Binder mutations against a cytidyltransferase-like domain-containing protein

Target sequence: MKYSMFVGRWQPLHKGHLWLINERLKEGKNVWLAIRDVKPDENNPWTAEEIEKMIHEGELKDLISDGRVVTSIIPDIESINYGRGVGYDIIEHIPPNEIGEISATSIRDQMRKDGKL

Starting minibinder: SNEELEIEAYPDDDDPMTFLDFYQDAVIAAYVALEKFGVDKMKLTIIDKDGKEVTVEGVTKKSLERALELLMEIAKKEKDITDAQLEKVVKALQ

Backbone model:
């Protein structure tokens, strides 16, 4: 399994990003968009959750349904506790539904709904 | 197994991340990937905004934990990461 992962805030996803994503897909790689969960500000007006929803509802919708593009919200480094194993803190900040959303069964079920199986 | 996980990690060019920020987030994202795919090991390539590339095979959750702890320690003292410090992070990933 080969993924090109892009790490950023995506405020918002735009045509330049879409071009980069499509170039990786043409090379036979899947694409993983890692969304930094940082506090909104003047230059980044949306939460990570809002950005993920916009990406899922936008031009990448079919690619996400096909399993060629996946998204994940990655925890803010400042939310990782002191004195505990960092892997433990990372797991606590991953929403349970994100863990269940990336499975071969879910991908195939979505492809069937889209008529691609 | 036949399903080896390989990840190439890139920064979003529009995100004003330091190199240190990017390496921290790439390591966190790689850990998330091991969890989501339920695999024990991966090949991880990290390509920074200058196009500098590091590749490590056999990356595990434990090696990612070691690397992140070192990156967080660096972040307490520095605004960004040096090449010598990056070499230590690469060794921690091994």
């Amino acid at each position: 399994m080969k993924y090109s992962m892009f790490v950023g805030r995506w405020q918002p996803l735009h045509k330049g990003h879409l071009w980069l994503i499509n170039e990786r897909l043409k090379e036979g790689k899947n694409v993983w968009l890692a969304i930094r969960d940082v506090k909104p500000d003047e230059n980044n007006p949306w939460t990570a959750e809002e950005i993920e929803k916009m990406i899922h509802e936008g031009e990448l919708k079919d690619l996400i349904s096909d399993g060629r593009v996946v998204t994940s919200i990655i925890p803010d480094i400042e939310s990782i506790n002191y004195g505990r194993g960092v892997g433990y803190d990372i797991i606590e900040h991953i929403p349970p539904n994100e863990i269940g959303e990336i499975s071969a069964t879910s991908i195939r079920d979505q492809m069937r709904k889209d008529g691609k199986l | 197994s036949n399903e080896e996980l390989e990840i190439e990690a890139y920064p979003d060019d529009d995100d004003p991340m330091t190199f240190l920020d990017f390496y921290q987030d790439a390591v966190i994202a790689a850990y998330v990937a091991l969890e989501k795919f339920g695999v024990d090991k991966m090949k991880l390539t990290i390509i920074d905004k200058d196009g500098k590339e590091v590749t490590v095979e056999g990356v595990t959750k434990k090696s990612l934990e070691r690397a992140l702890e070192l990156l967080m320690e660096i972040a307490k003292k520095e605004k960004d990461i040096t090449d010598a410090q990056l070499e230590k992070v690469v060794k921690a990933l091994q």

All structures and binding changes described here are a computational model's predictions, not measurements.

1. Problem: In the starting binder, our first reference, strand residue Y10 pairs with the backbone of target M5 and V7 and touches F6, while K36 in helix 1 rests on target W32. What does Y10W+K36R do? Solution: Computed binding holds steady, so the reference stays. Both residues keep their contacts, and the arginine adds a hydrogen bond to the target's T71 backbone. Backbone pairing probably works with either aromatic ring.

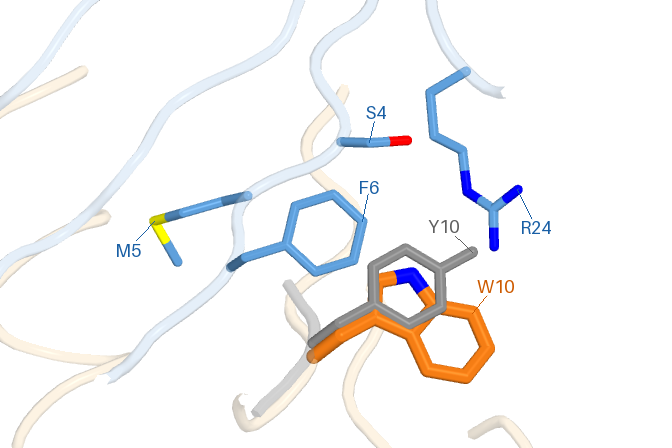
Y10W, with the old side chain gray, the new one orange, and target S4, M5, F6 and R24 blue. Throughout, dashed lines are the polar contacts of just the one model drawn; the text counts only contacts that most of the models share.

2. Problem: Binder A33, in helix 1, lies against target W32. How does A33S fare? Solution: No change in binding is predicted, and alanine stays. Serine still meets W32, probably because it is small enough for the same space.

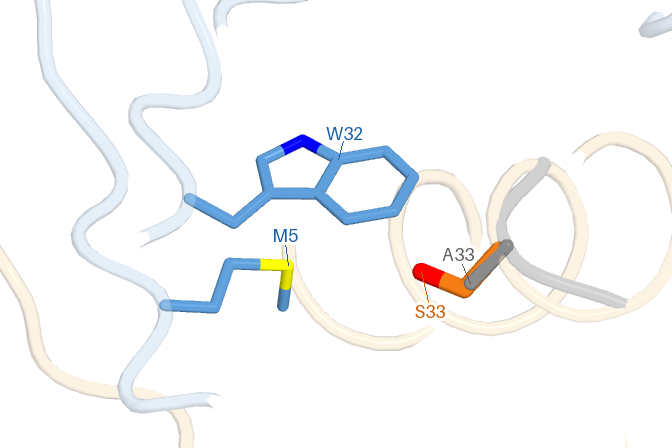
A33S beside target M5 and W32.

3. Problem: Binder loop residue D13 has no lasting target contact. What follows from D13P? Solution: Computed binding goes up, and this mutant becomes the reference. Proline reaches target L20. Its nonpolar ring likely suits leucine better than a carboxylate does, and may also stiffen the loop.

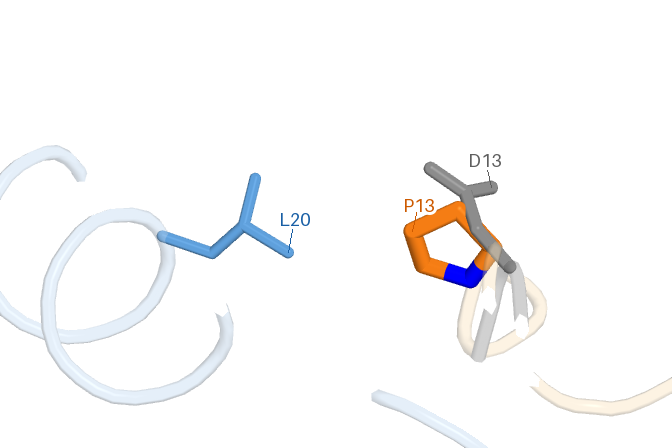
D13P near target L20.

4. Problem: Binder loop residue D15 touches target G8, hydrogen-bonds to the R9 backbone and forms salt bridges with R9 and R36. What is the effect of D15S? Solution: The mutation is predicted to impair binding and is dropped. Serine only grazes G8 and R9, and the binder shifts. The target's arginines appear to need a negative partner here.

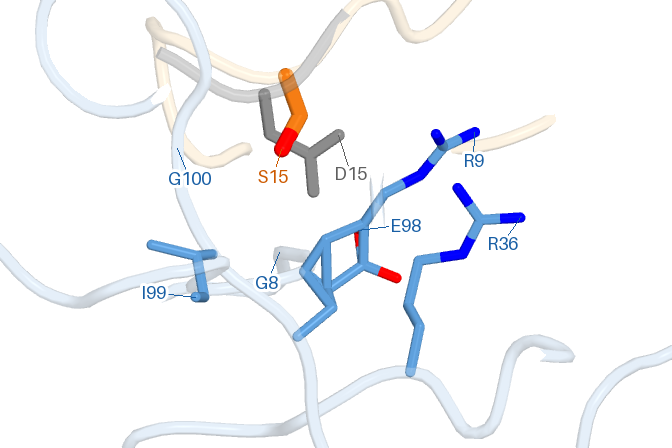
D15S with target residues including G8, R9 and R36.

5. Problem: In the reference, V32 of helix 1 makes no consistent target contact. Does V32N matter? Solution: Predicted binding is about the same, so valine remains. Asparagine meets target P75 as the binder repositions, but a polar amide presumably gains little against that nonpolar ring.

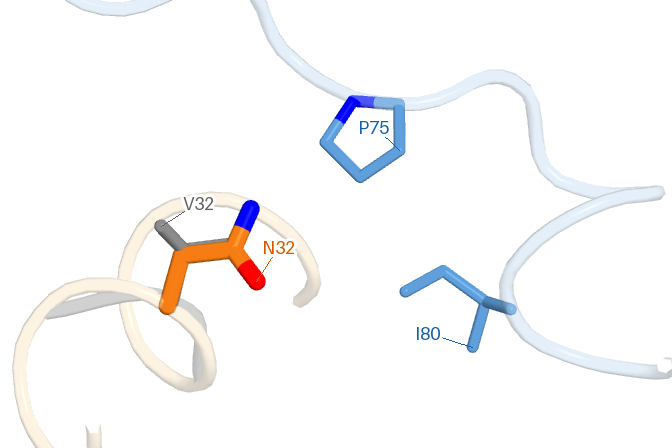
V32N near target P75 and I80, with the old binder overlaid on the new pose.

6. Problem: Binder I28, in helix 1, nestles against target I74, I77 and I80. What happens with I28Y? Solution: Computed binding stays level, and the reference stands. Tyrosine keeps I74 and I77 while exchanging I80 for target P75 and I90, perhaps an even trade of hydrophobic contacts.

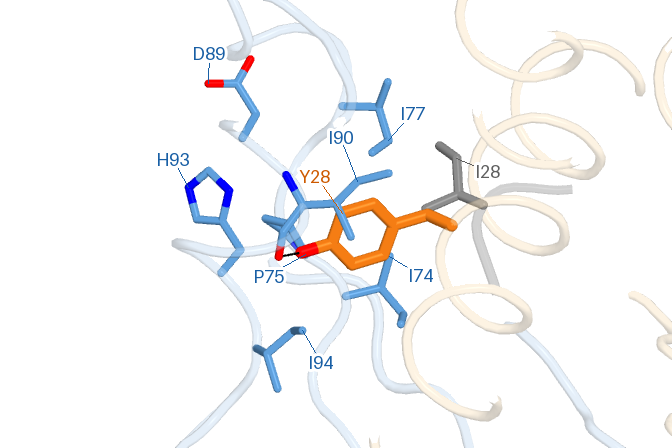
I28Y with target residues including I74, P75, I77 and I90.

7. Problem: Binder L68, in helix 2, only brushes target I77. How does L68A compare? Solution: Computed binding goes down, so leucine is retained. Alanine has no stable target contact, and the binder moves. So faint a lost contact hardly explains the result; leucine may instead support the binder's own fold.

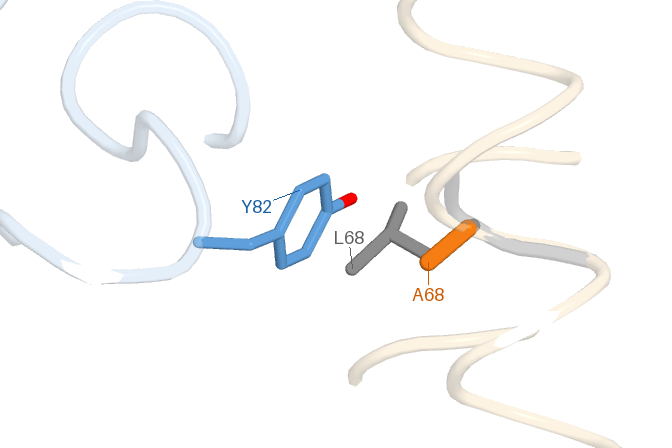
L68A near target Y82, with the old binder overlaid on the new pose.

8. Problem: Binder P13 touches target L20, while E65 in binder helix 2 has no regular partner on the target. What does P13F+E65V do? Solution: The pair is predicted to impair binding and is discarded. The pose changes, and neither new residue holds a target contact. Losing proline's fit against L20 is a plausible cause, though E65V may contribute.

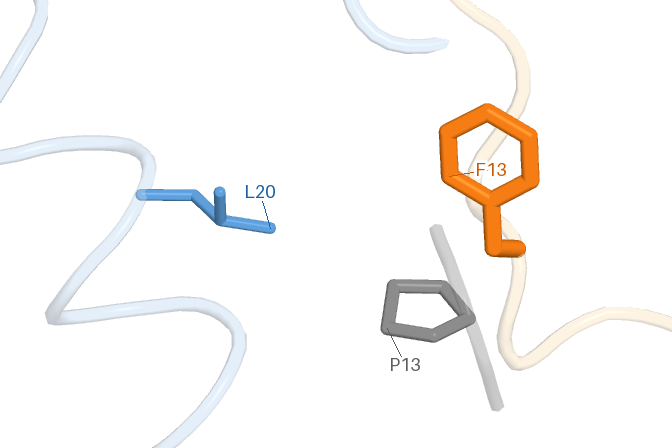
P13F near target L20.

9. Problem: In binder helix 1, I28 contacts target I74, I77 and I80, and F37 contacts target Y3 and W32. What comes of I28M+F37L? Solution: Computed binding goes up, making this mutant the reference. Methionine keeps I74 and I77, and leucine keeps W32. The binder resettles, bringing its A9 against target M5 and its K36 into a hydrogen bond with the target's T71 backbone. A flexible methionine and a smaller leucine may permit this seating, but their effects cannot be separated.

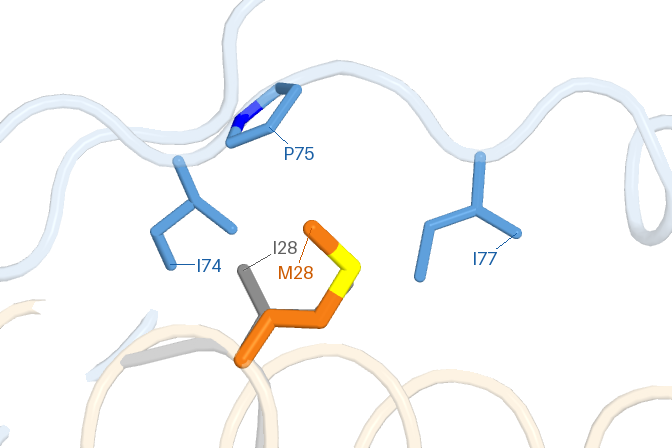
I28M near target I74, P75 and I77, with the old binder overlaid on the new pose.

10. Problem: Binder loop residue T18 grazes target G87, and Q24 in helix 1 leans on target I77. How does T18S+Q24K fare? Solution: Predicted binding hardly moves, and neither mutation is kept. Serine makes no lasting contact, while lysine still meets I77, probably through its hydrocarbon stem.

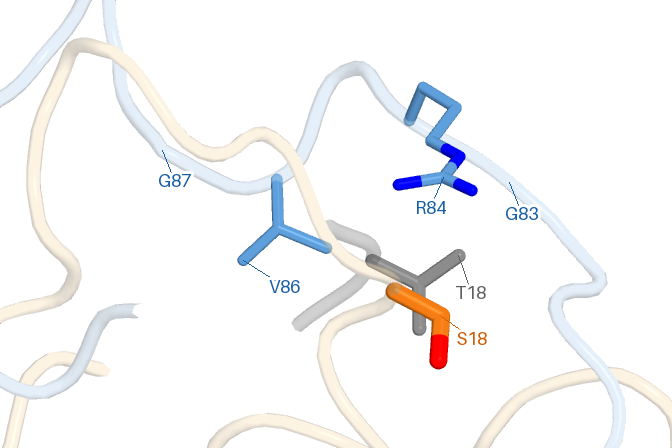
T18S with target G83, R84, V86 and G87.

11. Problem: Binder loop residue M17 lightly touches target V7 and R36, and binder L37 rests on target W32. What is expected of M17D+L37F? Solution: Computed binding goes down sharply, and the reference stands. Aspartate finds no steady partner. Phenylalanine reaches target M1, Y3 and W32, but the binder shifts, losing its A9 contact and K36 hydrogen bond. An extra charge in an already acidic loop may be costly, as may undoing F37L.

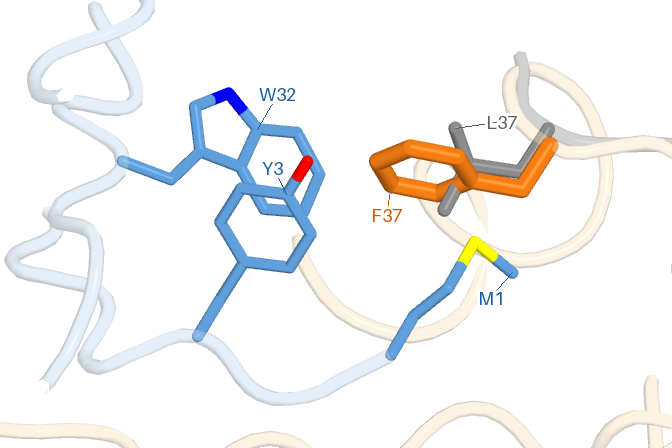
L37F near target M1, Y3 and W32, with the old binder overlaid on the new pose.

12. Problem: E3, near the binder's N terminus, skims target M1, and binder V32 now skims target S72 and I73. Does E3N+V32L make a difference? Solution: Binding is predicted to be similar, so the pair is left behind. Asparagine has no lasting contact and leucine only brushes target I73 and P75, suggesting that neither position bears much load in this pose.

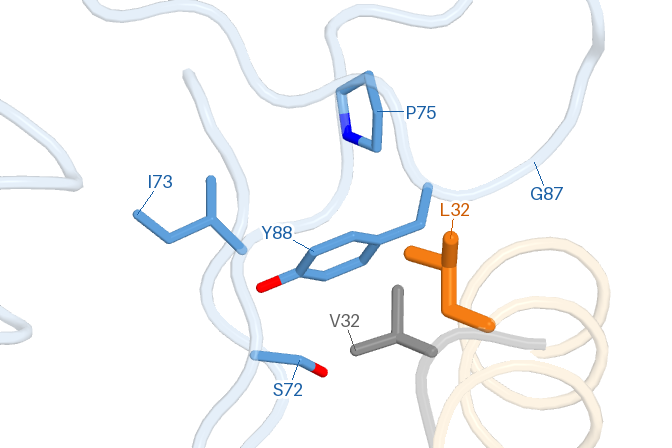
V32L with target residues including S72, I73 and P75.

13. Problem: Binder loop residue D12 pairs with the backbone of target V7, touches W10 and hydrogen-bonds to H17; binder Q24 touches target I77. What does D12K+Q24N do? Solution: This mutant is predicted to impair binding severely and is rejected. Lysine keeps the backbone pairing and lies against target G8, W10 and H17, but lacks the H17 hydrogen bond. The shorter asparagine loses I77. Reversing a charge near the target's histidine and arginines is a likely cause, although neither mutation is tested alone.

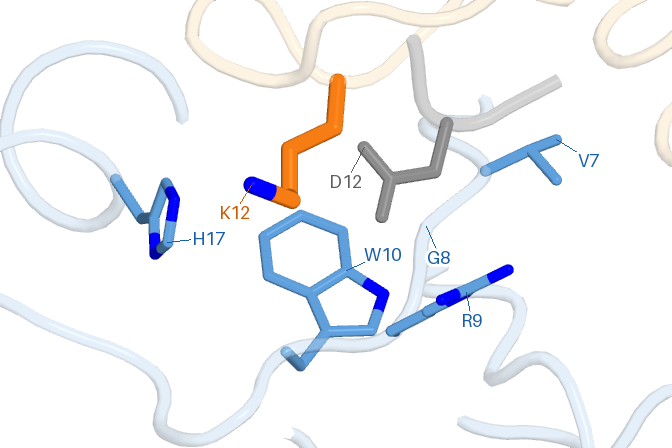
D12K among target V7, G8, R9, W10 and H17.

14. Problem: Binder D21, in helix 1, just reaches target R36. How does D21F compare? Solution: Computed binding is essentially unchanged, and aspartate stays. The ring only grazes target I90 in a shifted pose, apparently replacing one marginal contact with another.

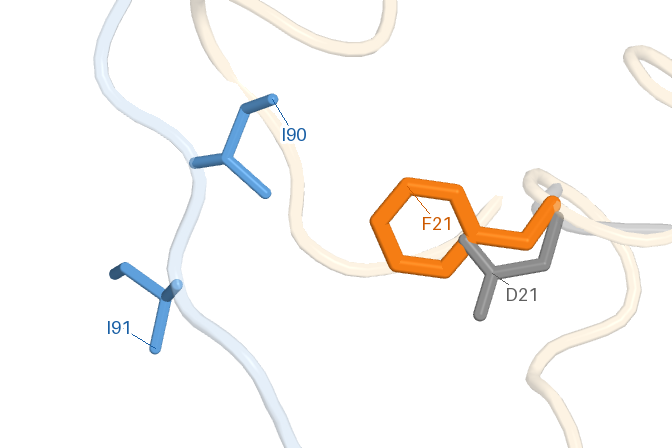
D21F near target I90 and I91, with the old binder overlaid on the new pose.

15. Problem: Binder E78, in a loop, and A92, in helix 3, make no sustained target contact. What follows from E78S+A92L? Solution: The pair is neutral for predicted binding and is not adopted. Neither replacement engages the target, which probably explains the result.

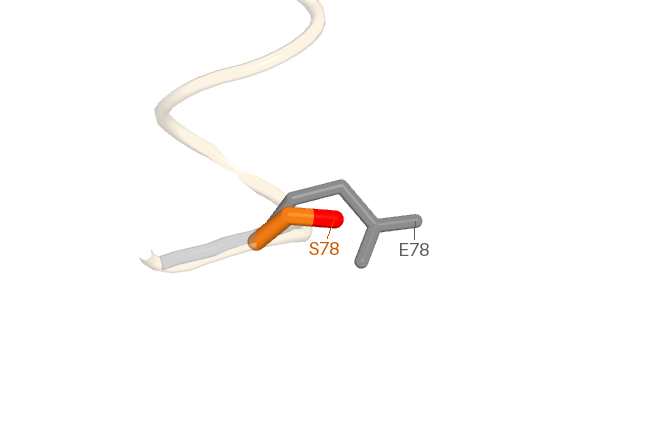
E78S, with no target residue close enough to draw.

16. Problem: Binder Q24 lies against target I77. What is the effect of Q24L? Solution: Computed binding remains level, so glutamine stays. Leucine also touches I77, as lysine did, suggesting that several side chains can supply this contact.

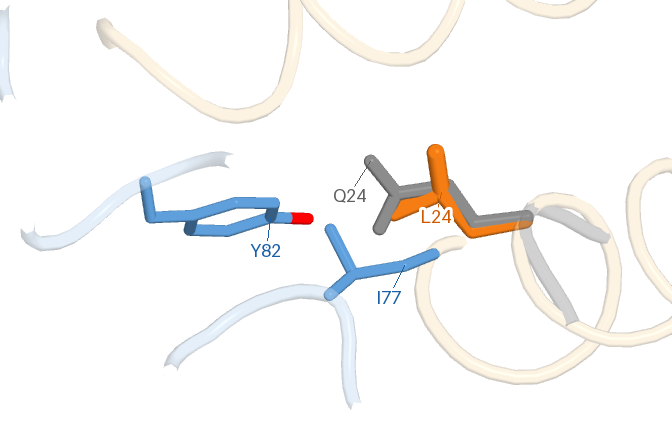
Q24L near target I77 and Y82, with the old binder overlaid on the new pose.

17. Problem: Binder strand residue E6 pairs with the backbone of target M1 and Y3 and touches K2, while binder D21 grazes target R36. How does E6M+D21F fare? Solution: Little change in binding is predicted, and the reference holds. Methionine preserves the strand contacts, likely because they depend mainly on the backbone. Phenylalanine now meets target R84, without evident benefit.

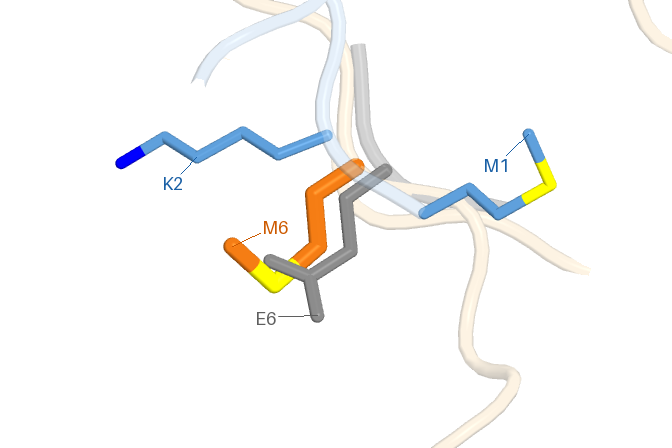
E6M beside target M1 and K2.

18. Problem: In binder helix 1, D21 grazes target R36, while D25 touches target V7 and forms a salt bridge with R36. What happens with D21E+D25L? Solution: The pair is predicted to improve binding and becomes the reference. Leucine still touches V7 and R36 and adds target I74 and I77; glutamate also reaches I77. In the shifted pose, binder Q24 hydrogen-bonds to target N81. Covering this hydrophobic patch plausibly outweighs the lost salt bridge, though the credit belongs to the pair.

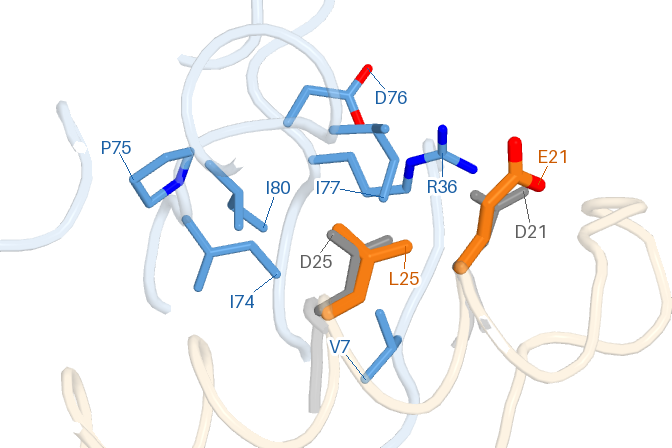
D21E+D25L near target V7, R36, I74 and I77, with the old binder overlaid on the new pose.

19. Problem: Binder strand residue E8 pairs with the backbone of target Y3 and M5 and forms a salt bridge with target K29. What does E8F do? Solution: Computed binding is about the same, and glutamate stays. Phenylalanine keeps the pairing and lies along K29, so the salt bridge seems replaceable.

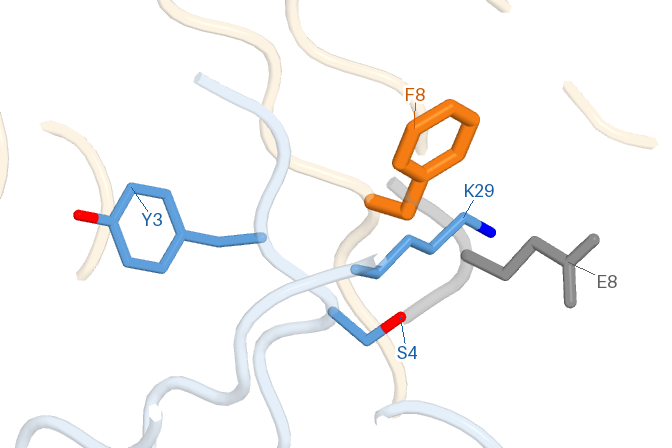
E8F beside target Y3, S4 and K29.

The best design overall is mutant 18, which carries D13P+D21E+D25L+I28M+F37L. Its computed binding is far above that of the start, and its interface is predicted with confidence.

Final sequence: SNEELEIEAYPDPDDPMTFLEFYQLAVMAAYVALEKLGVDKMKLTIIDKDGKEVTVEGVTKKSLERALELLMEIAKKEKDITDAQLEKVVKALQ

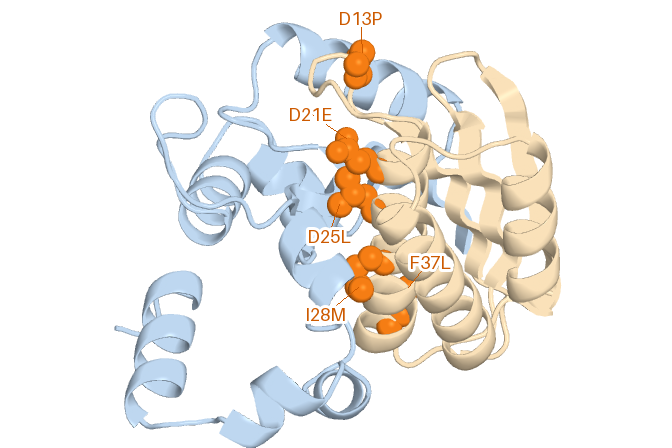
The final complex, with the target pale blue, the binder pale orange and the side chains that differ from the start as orange spheres.

The predictions favor a binder whose residues 4 to 12 pair, backbone to backbone, with target M1 to V7. Side chains at binder positions 6, 8 and 10 tolerate the replacements tried. In the following loop, the favored residues are D12 for target H17, proline at 13 for target L20, and an acidic D15 for target R9 and R36.

Along binder helix 1, the predictions favor mostly aliphatic side chains. L25, together with E21, covers the target patch around V7, I74 and I77. M28 and L37, also favored as a pair, end up with methionine against target P75 and I80 and leucine against target W32. Aromatic rings at binder positions 21 and 28 bring no predicted gain.

The clearest things to avoid in the binder are removing the D15 charge and trimming L68 to alanine. P13F+E65V is also disfavored, and the largest predicted losses come from D12K+Q24N and M17D+L37F, both of which alter the loop's charge alongside a helix mutation.